Student: The target is the flagellar FliJ protein from Streptococcus: MIDQEIWKKRRQLEELEEDYYRSRKKIENEKEECDYRLNDLHRMLEGKHTVASHMLSQIEGDTSMLHYRLNQLATDFSQQMDLAYRKRLDQLETEEIKAKQKYSREYRELDEELTRILAKQRHIQDKRE

The starting minibinder is: SKNKELLKKIIELYLEVLYNIDDDDDFDWAKDILQKFIEKLASAVGDPEEAKEIIEEVLKLFK

Here is the predicted structure of the unmutated complex.
């Protein structure tokens, strides 16, 4: 009976560590995907901007103001992409902090319970002589 | 006009970037970027009525 309690608590600690590891890896993977997608979008934007600038040179008349505006649009687009992905990264970092705090609290609670059960086992063994 | 068609194609290039971002339905920032992009382009064209016409045609392509 007491041995089953010890085994159960050790299993609960192992499951808690496994759950935290999976949660941490999931968050890290989401952060990596966020960075990858942002970089991919920047490469796509640069490619599209290059094509658009070439096409703009085909427009009849003085296009100097249109080139200026197109560069501004590309810059604004890039900045808004950065802001959107920064917001998502901040949310993921907050989730990471909360997950670590939750894990630390729950681990301490289970470890303290295990310590009490082990002390109970020691007491029982001492009485049996 | 030739200039109108070239500007329409230029707009389509940037909308293509935005649309590829939005394969996931959850990016409100994509809507804001689209609206800012359309407003900046209208300013760049110089003729507000021509700009509105281009924007309406381009938005049909993304539905």
């Amino acid at each position: 009976m007491i041995d089953q309690e010890i085994w159960k608590k050790r299993r609960q600690l192992e499951e808690l560590e496994e759950d935290y590891y999976r949660s941490r890896k999931k968050i890290e993977n989401e952060k990596e995907e966020c960075d990858y997608r942002l970089n991919d979008l920047h490469r796509m934007l640069e490619g599209k901007h290059t094509v658009a600038s070439h096409m703009l040179s085909q427009i009849e008349g003085d296009t100097s103001m249109l080139h200026y505006r197109l560069n501004q649009l590309a810059t604004d687009f890039s900045q808004q992409m950065d802001l959107a992905y920064r917001k998502r990264l901040d949310q993921l970092e907050t989730e990471e902090i909360k997950a670590k705090q939750k894990y630390s609290r729950e681990y301490r609670e289970l470890d303290e319970e295990l310590t009490r059960i082990l002390a109970k086992q020691r007491h029982i063994q001492d009485k049996r002589e | 006009s030739k200039n109108k068609e070239l500007l329409k194609k230029i707009i389509e290039l940037y909308l293509e970037v935005l649309y590829n971002i939005d394969d996931d339905d959850d990016f409100d920032w994509a809507k804001d970027i689209l609206q800012k992009f359309i407003e900046k382009l209208a300013s760049a064209v110089g003729d507000p009525e021509e700009a509105k016409e281009i924007i309406e045609e381009v938005l049909k392509l993304f539905k």

Tutor: All structures and outcomes here are computed by a prediction model, not measured in an assay.

Student: The first mutant has L13Y and A44I. In the binder's first helix, Leu13 rests on the target's Lys48, Val51 and Ala52; in its second, Ala44 grazes target Leu66. What happens?

Tutor: It is a poorer predicted binder, so the start remains the baseline. The model cannot place it reliably. Both side chains grow, so crowding is plausible, though either could be responsible.

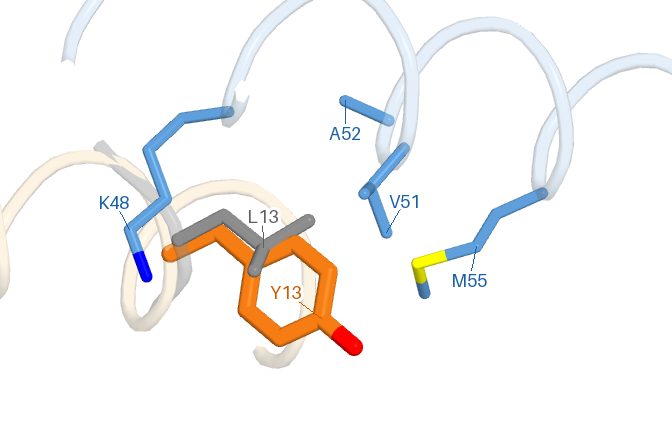
L13Y beside target Lys48, Val51, Ala52 and Met55, with the old side chain gray, the new one orange and target residues blue. In every panel, a dashed line is a polar contact in that particular model; the description keeps to bonds found in a majority of the models.

Student: Next are I10Y, D24E and K36N. Ile10 meets the target's Ala52, Met55 and Leu56, Asp24 in the binder's loop brushes target Arg37, and Lys36 has no lasting partner.

Tutor: Predicted binding is greatly reduced, again without a trustworthy arrangement. Tyrosine may be too large for Ile10's hydrophobic site, but that mutation isn't isolated.

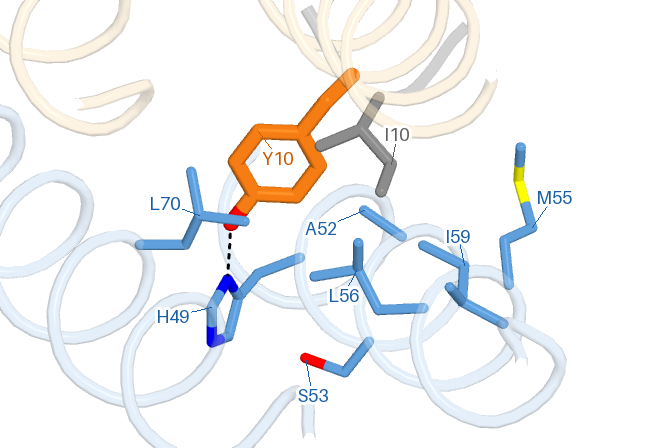
I10Y among target residues including Ala52, Met55 and Leu56.

Student: What about I33P with L34A, in the second helix? Ile33 lies against the target's Phe77 and Gln80, while Leu34 makes no consistent contact.

Tutor: The calculation favors this pair, which becomes the baseline. Pro33 meets target Gln80, Met81 and Ala84, and Ala34 just reaches Phe77. The binder's Trp29 also gains target Cys34. Proline usually disturbs helices, but here the two smaller residues may let this one settle differently against FliJ.

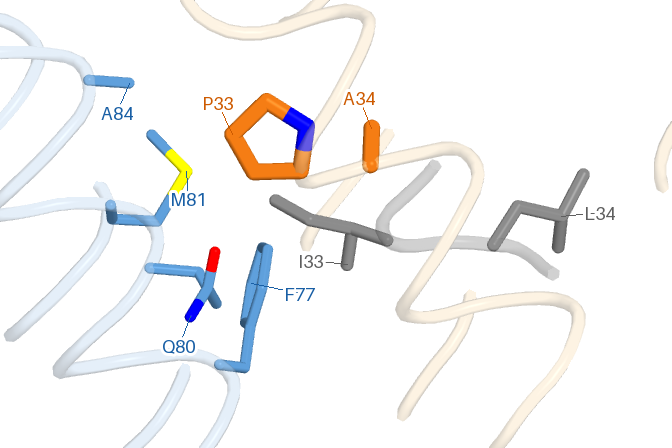
I33P and L34A with target Phe77, Gln80, Met81 and Ala84.

Student: Now K2N, K40H and L41I. Lys2 skims target Gln58, Lys40 forms a salt bridge with target Asp76, and the binder's Leu41 sits on target Leu73.

Tutor: They are predicted to diminish binding sharply, and no reliable complex emerges. Histidine is shorter and mostly uncharged, so it probably cannot keep the bridge. Isoleucine's branching near the backbone may also fit less well.

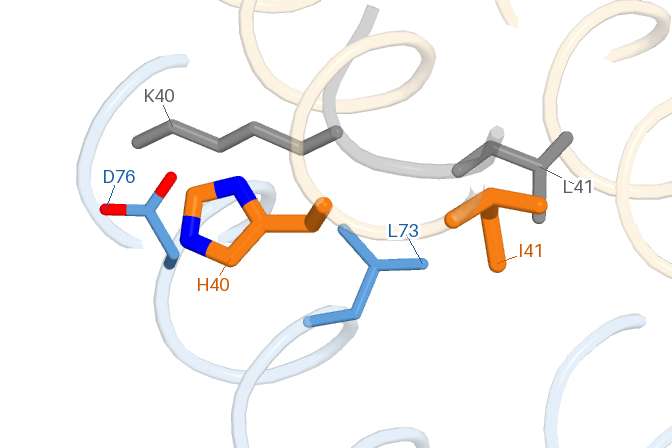
K40H and L41I near target Leu73 and Asp76.

Student: How do I10V, Y14F and K31R fare? Ile10 touches the target's Ala52 and Met55. Tyr14 lies among its Leu45, Ala52, Leu70 and Leu73 and hydrogen-bonds to its His49. Lys31 has no regular partner.

Tutor: The modelled interaction gets much weaker. Val10 keeps both partners and Arg31 finds none. Phe14 stays in the site without the hydrogen bond, while the binder's Val17 moves from target Leu45 and Lys48 to Phe77. These contacts don't single out a cause.

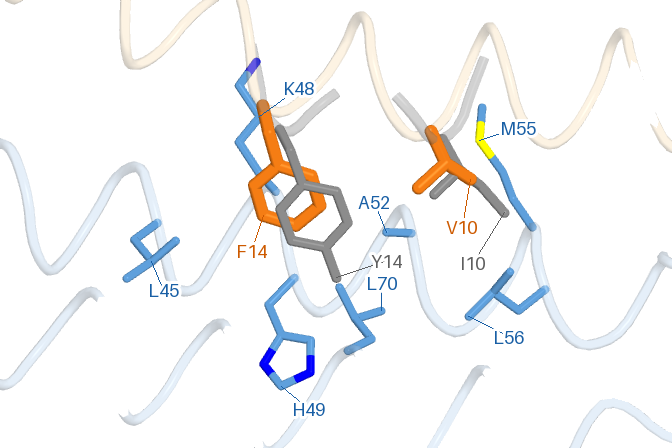
Y14F and I10V with target residues including Leu45, His49, Ala52 and Met55.

Student: Suppose Y14F, which removes the hydroxyl facing target His49, comes with I38V, at a position with no stable target contact.

Tutor: That is also a far poorer predicted binder. Phe14 contacts target Leu45, Lys48, Ala52 and Leu70, but not His49, and the binder's Val17 shifts as before. Blaming the hydroxyl is tempting, yet neither mutant tests it alone, and Ile38 could matter to the binder's own fold.

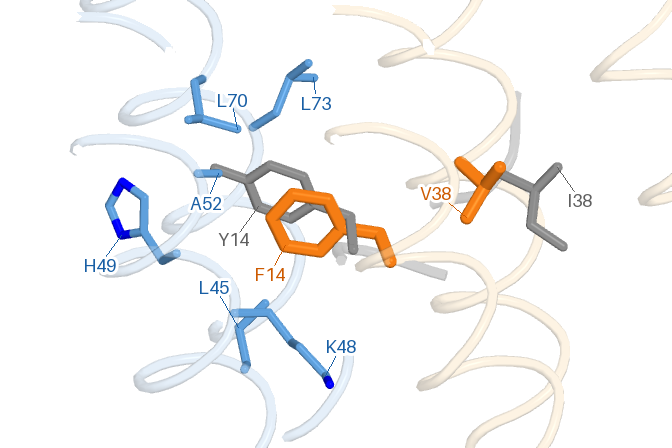
Y14F and I38V with target residues including Leu45, His49 and Leu70.

Student: And L41D with A44E? The binder's Leu41 covers target Leu73, and Ala44 lies against target Arg69, with a backbone hydrogen bond.

Tutor: The calculation strongly disfavors them and finds no convincing placement. An acid near arginine sounds attractive, but aspartate at binder position 41 would put a charge against leucine, which is likely costly.

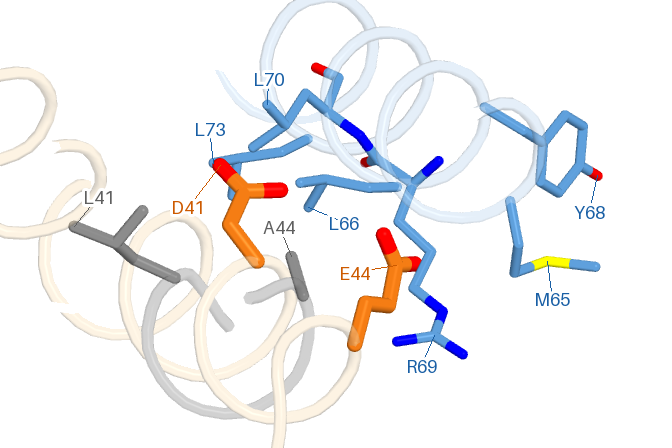
A44E and L41D, laid onto the earlier design's pose, near target Leu66, Arg69 and Leu73.

Student: In the loop we have D26S and F27M. Asp26 lies against target Glu33, and Phe27 against target Arg37 and Leu41.

Tutor: Predicted binding is improved, and both enter the baseline. Ser26 lightly touches target Glu33 and Arg37, while Met27 keeps phenylalanine's partners. Removing an acid beside glutamate may relieve repulsion, and flexible methionine may fit more easily; their shares can't be separated.

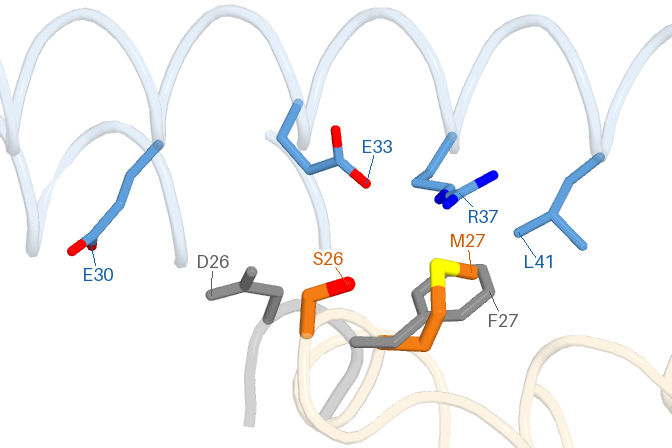
F27M and D26S with target Glu30, Glu33, Arg37 and Leu41.

Student: Then K2H, V17Y and S43D? Val17 sits on the target's Met44, Leu45 and Lys48, while Lys2 and Ser43 only graze its Gln58 and Arg69, respectively.

Tutor: The modelled interaction gets weaker. All three new residues make hydrogen bonds involving backbone, and Tyr17 also reaches target Leu41 and Phe77. But the binder's Tyr14 loses packing against target His49, Leu70 and Leu73, so the added ring may displace its neighbor.

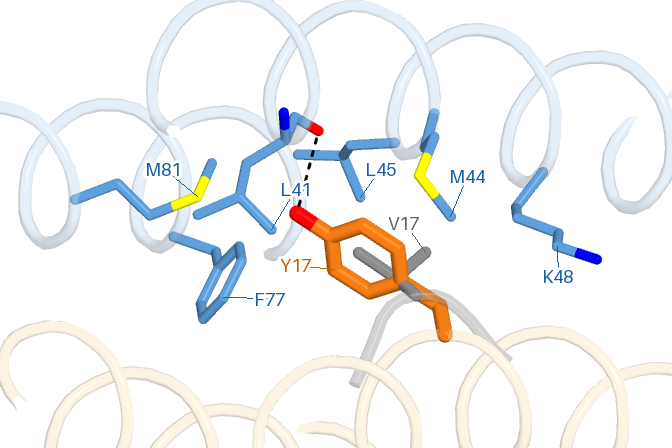
V17Y among target Leu41, Met44, Leu45, Lys48, Phe77 and Met81.

Student: What of E16Q and A34V? Glu16 has a salt bridge with target Lys48, and Ala34 just reaches target Phe77.

Tutor: Predicted binding is essentially unchanged, so the baseline stays. Gln16 hydrogen-bonds to that lysine, and Val34 packs against the phenylalanine as the binder's Pro33 leaves it. A neutral partner for the lysine seems adequate, unless valine offsets a loss.

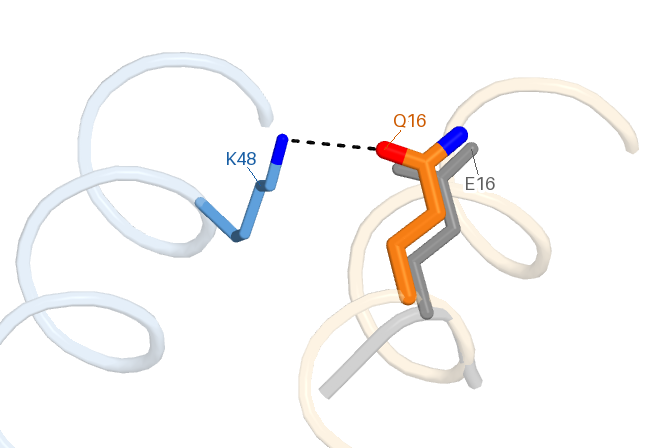
E16Q beside target Lys48.

Student: Another mutant combines N20F and W29E. Asn20 hardly touches target Asp40; Trp29 spans the target's Cys34, Leu38, Ala84, Tyr85 and Arg88.

Tutor: Predicted binding falls steeply. Phe20 gains target Leu41 and Met44, but Glu29 keeps only Ala84 of the old partners, adding Lys87 and a hydrogen bond to Gln91. A small charged group probably cannot replace tryptophan's broad nonpolar face.

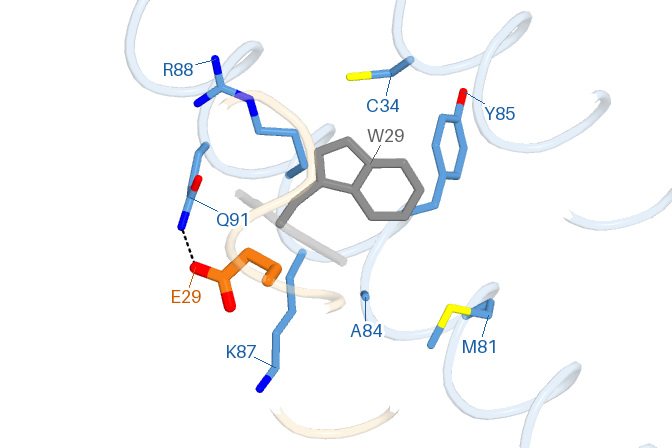
W29E with target residues including Cys34, Ala84, Tyr85, Arg88 and Gln91.

Student: How about L6I and I10V? Leu6 contacts the target's Gln58 and Ile59, and Ile10 its Ala52 and Met55.

Tutor: The calculation has no real preference, and neither is kept. Ile6 adds target Met55 while Val10 gives it up. This stretch seems to tolerate modest swaps among aliphatic side chains.

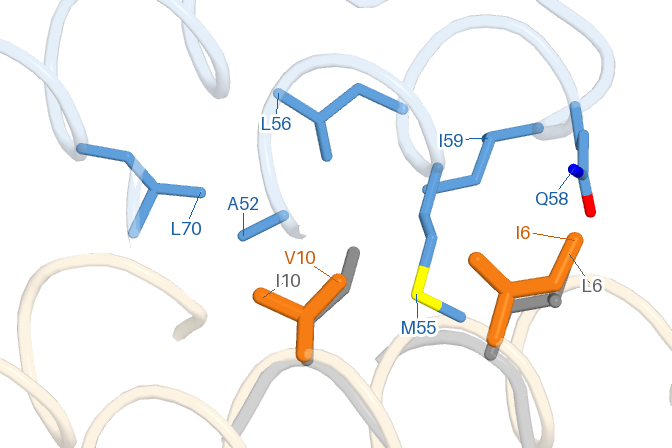
I10V and L6I with target residues including Ala52, Met55, Gln58 and Ile59.

Student: Now Y14F, D24N and K40R. Tyr14 hydrogen-bonds to target His49. Asp24 pairs with target Arg37 but lies near the like-charged Glu33, and Lys40 bridges to target Asp76.

Tutor: This is a better predicted binder and becomes the baseline. Phe14 packs among target Leu45, Lys48, His49, Ala52 and Leu70. Asn24 only brushes target Glu33 and Arg37, and the binder's Ser26 now hydrogen-bonds to that glutamate. Arg40 keeps the bridge and adds target Leu73.

Student: But both earlier mutants with Y14F were strongly disfavored.

Tutor: Yes, so the hydroxyl isn't essential, and context evidently matters. Less repulsion in the loop or arginine's reach may supply the gain; phenylalanine itself need not be helping.

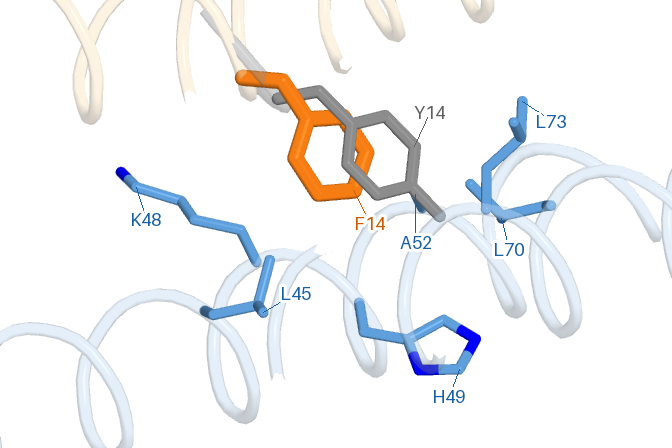
Y14F among target Leu45, Lys48, His49, Ala52, Leu70 and Leu73.

Student: What do I10Y, M27W and F37M do? Ile10 touches the target's Ala52, Met55 and Leu56, Met27 its Arg37 and Leu41, and Phe37 its Leu73 and Phe77.

Tutor: They are heavily disfavored by the calculation. Trp27 and Met37 retain the old partners, with tryptophan adding target Met44. Tyr10 trades target Met55 and Leu56 for Leu70, and the binder's Asn3 loses target Ile59 and Glu60. Tyrosine may pry that end of the helix away, consistent with the earlier I10Y mutant.

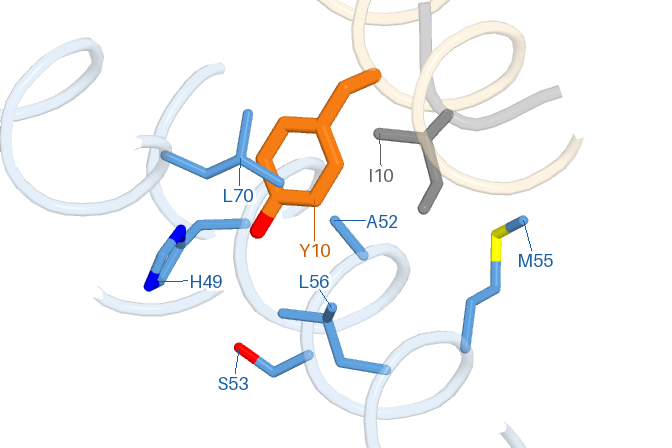
I10Y with target residues including Ala52, Met55, Leu56 and Leu70.

Student: Consider E16N and R40K. Glu16 bridges to target Lys48; Arg40 bridges to target Asp76 and leans on its Leu73.

Tutor: The modelled interaction becomes far weaker. Yet Lys40 keeps both contacts and Asn16 hydrogen-bonds to target Lys48, although the binder's Phe14 loses that residue. Asparagine's shortness or the loss of arginine could matter, but the contacts hardly explain so large a drop.

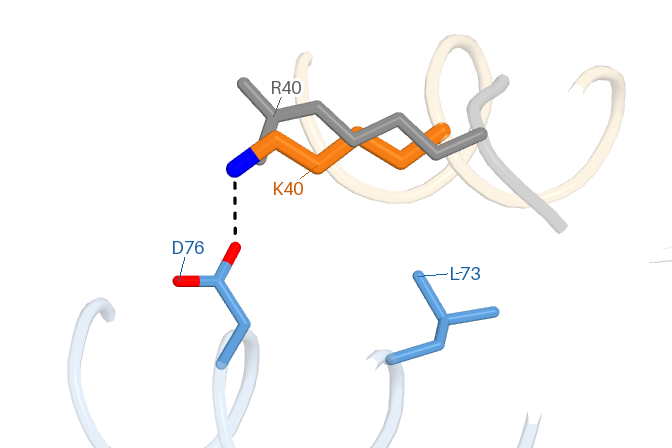
R40K beside target Leu73 and Asp76.

Student: And L6F, V17L and P33Y? Leu6 meets the target's Gln58 and Ile59, Val17 its Met44 and Phe77, and Pro33 its Phe77, Gln80 and Ala84.

Tutor: The result is a much poorer predicted binder that the model cannot dock with confidence. Each mutation enlarges an interface side chain, so overpacking is a reasonable guess.

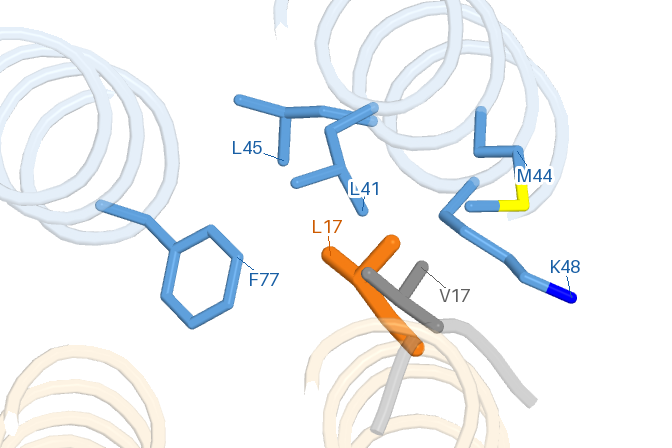
V17L among target Leu41, Met44, Leu45, Lys48 and Phe77.

Student: Next come L7F, E16M and M27F. Leu7 touches target Ile59, Glu16 pairs with target Lys48, and Met27 rests on target Arg37 and Leu41.

Tutor: Predicted binding is markedly reduced. Phe27 keeps the same partners, but Met16 offers the lysine only packing, and Phe7 turns to target Leu66. The binder's Asn3 and Leu6 lose contacts around target Gln58 to Glu60. A shifted helix end and a lost polar pairing may both contribute.

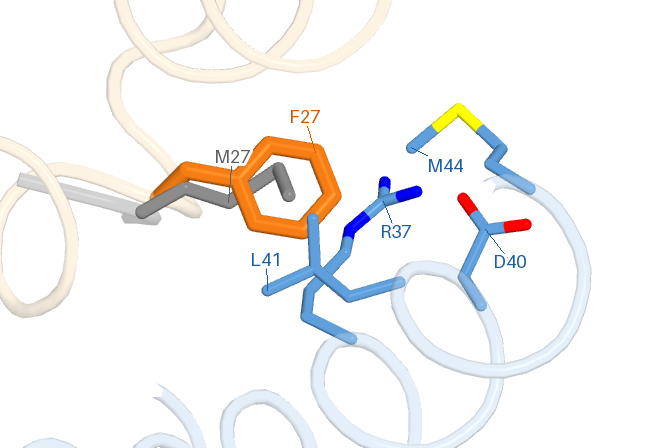
M27F with target Arg37, Asp40, Leu41 and Met44.

Student: What about K2R with I10V? Lys2 skims target Gln58, and Ile10 contacts target Ala52, Met55 and Leu56.

Tutor: Predicted binding stays about level, and the baseline stands. Arg2 hydrogen-bonds to the backbone of target Gln58, while Val10 keeps only Met55. Valine again seems tolerated, so it probably doesn't by itself explain the drop seen with Y14F and K31R.

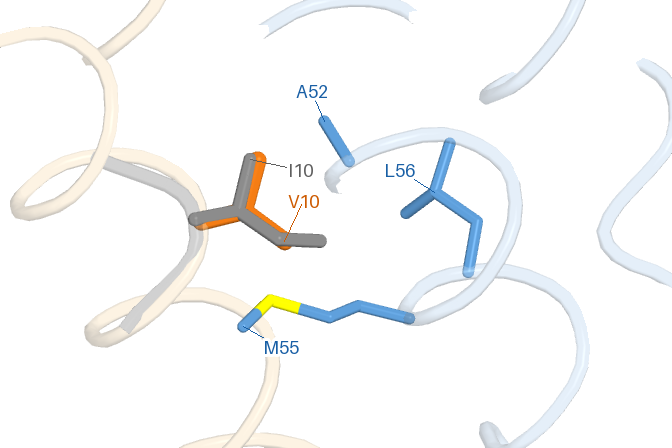
I10V beside target Ala52, Met55 and Leu56.

Student: And F37Y with R40Y? Phe37 lies on the target's Leu73 and Phe77, and Arg40 contacts its Leu73 and Asp76.

Tutor: These are predicted to diminish binding greatly. Tyr37 swaps target Leu73 for Asp76, and Tyr40 keeps Leu73 but forms no salt bridge. Losing the charge pair and putting a hydroxyl into a hydrophobic patch are both plausible costs.

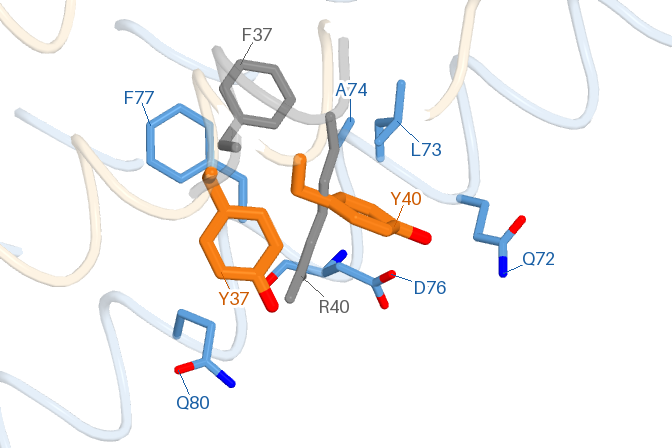
F37Y and R40Y with target residues including Leu73, Asp76 and Phe77.

Student: Which design comes out best overall?

Tutor: The one carrying Y14F, D24N, D26S, F27M, I33P, L34A and K40R. It is a far better predicted binder than the start, with a confidently modelled interface: SKNKELLKKIIELFLEVLYNIDDNDSMDWAKDPAQKFIERLASAVGDPEEAKEIIEEVLKLFK

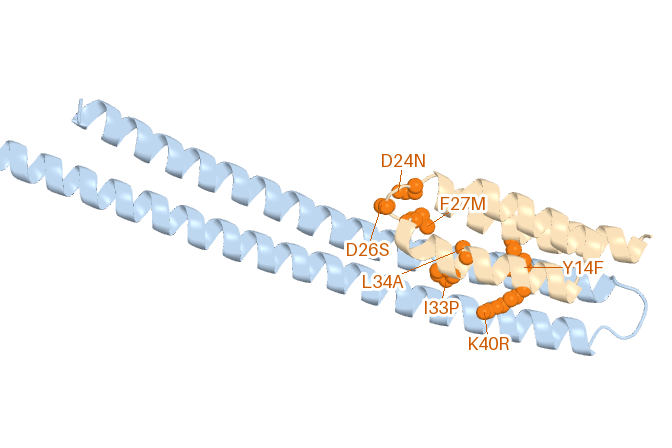
The whole final complex, with the target pale blue, the binder pale orange and side chains that differ from the start as orange spheres.

Student: So what does FliJ want from a binder?

Tutor: The predictions favor a closely fitted hydrophobic face, though every mutation was judged in company. On the binder's first helix, that means aliphatic residues at 6, 7, 10 and 13 along the target's Lys48 to Ile59, an aromatic at 14 near its His49 and Leu70, and a compact valine at 17. On the second, they favor Trp29 across target Cys34 to Arg88, small residues at 33 and 34, and Phe37 and Leu41 over target Leu73.

Around that face, they favor glutamate or glutamine at binder position 16 for target Lys48, and a positive charge at 40, arginine in the best design, for target Asp76. The preferred loop has neutral residues at 24 and 26 near target Glu33, with methionine at 27. The calculation generally disfavors mutants that put aromatic rings at compact aliphatic positions, place acids on hydrophobic patches, or give up the bridge to Asp76.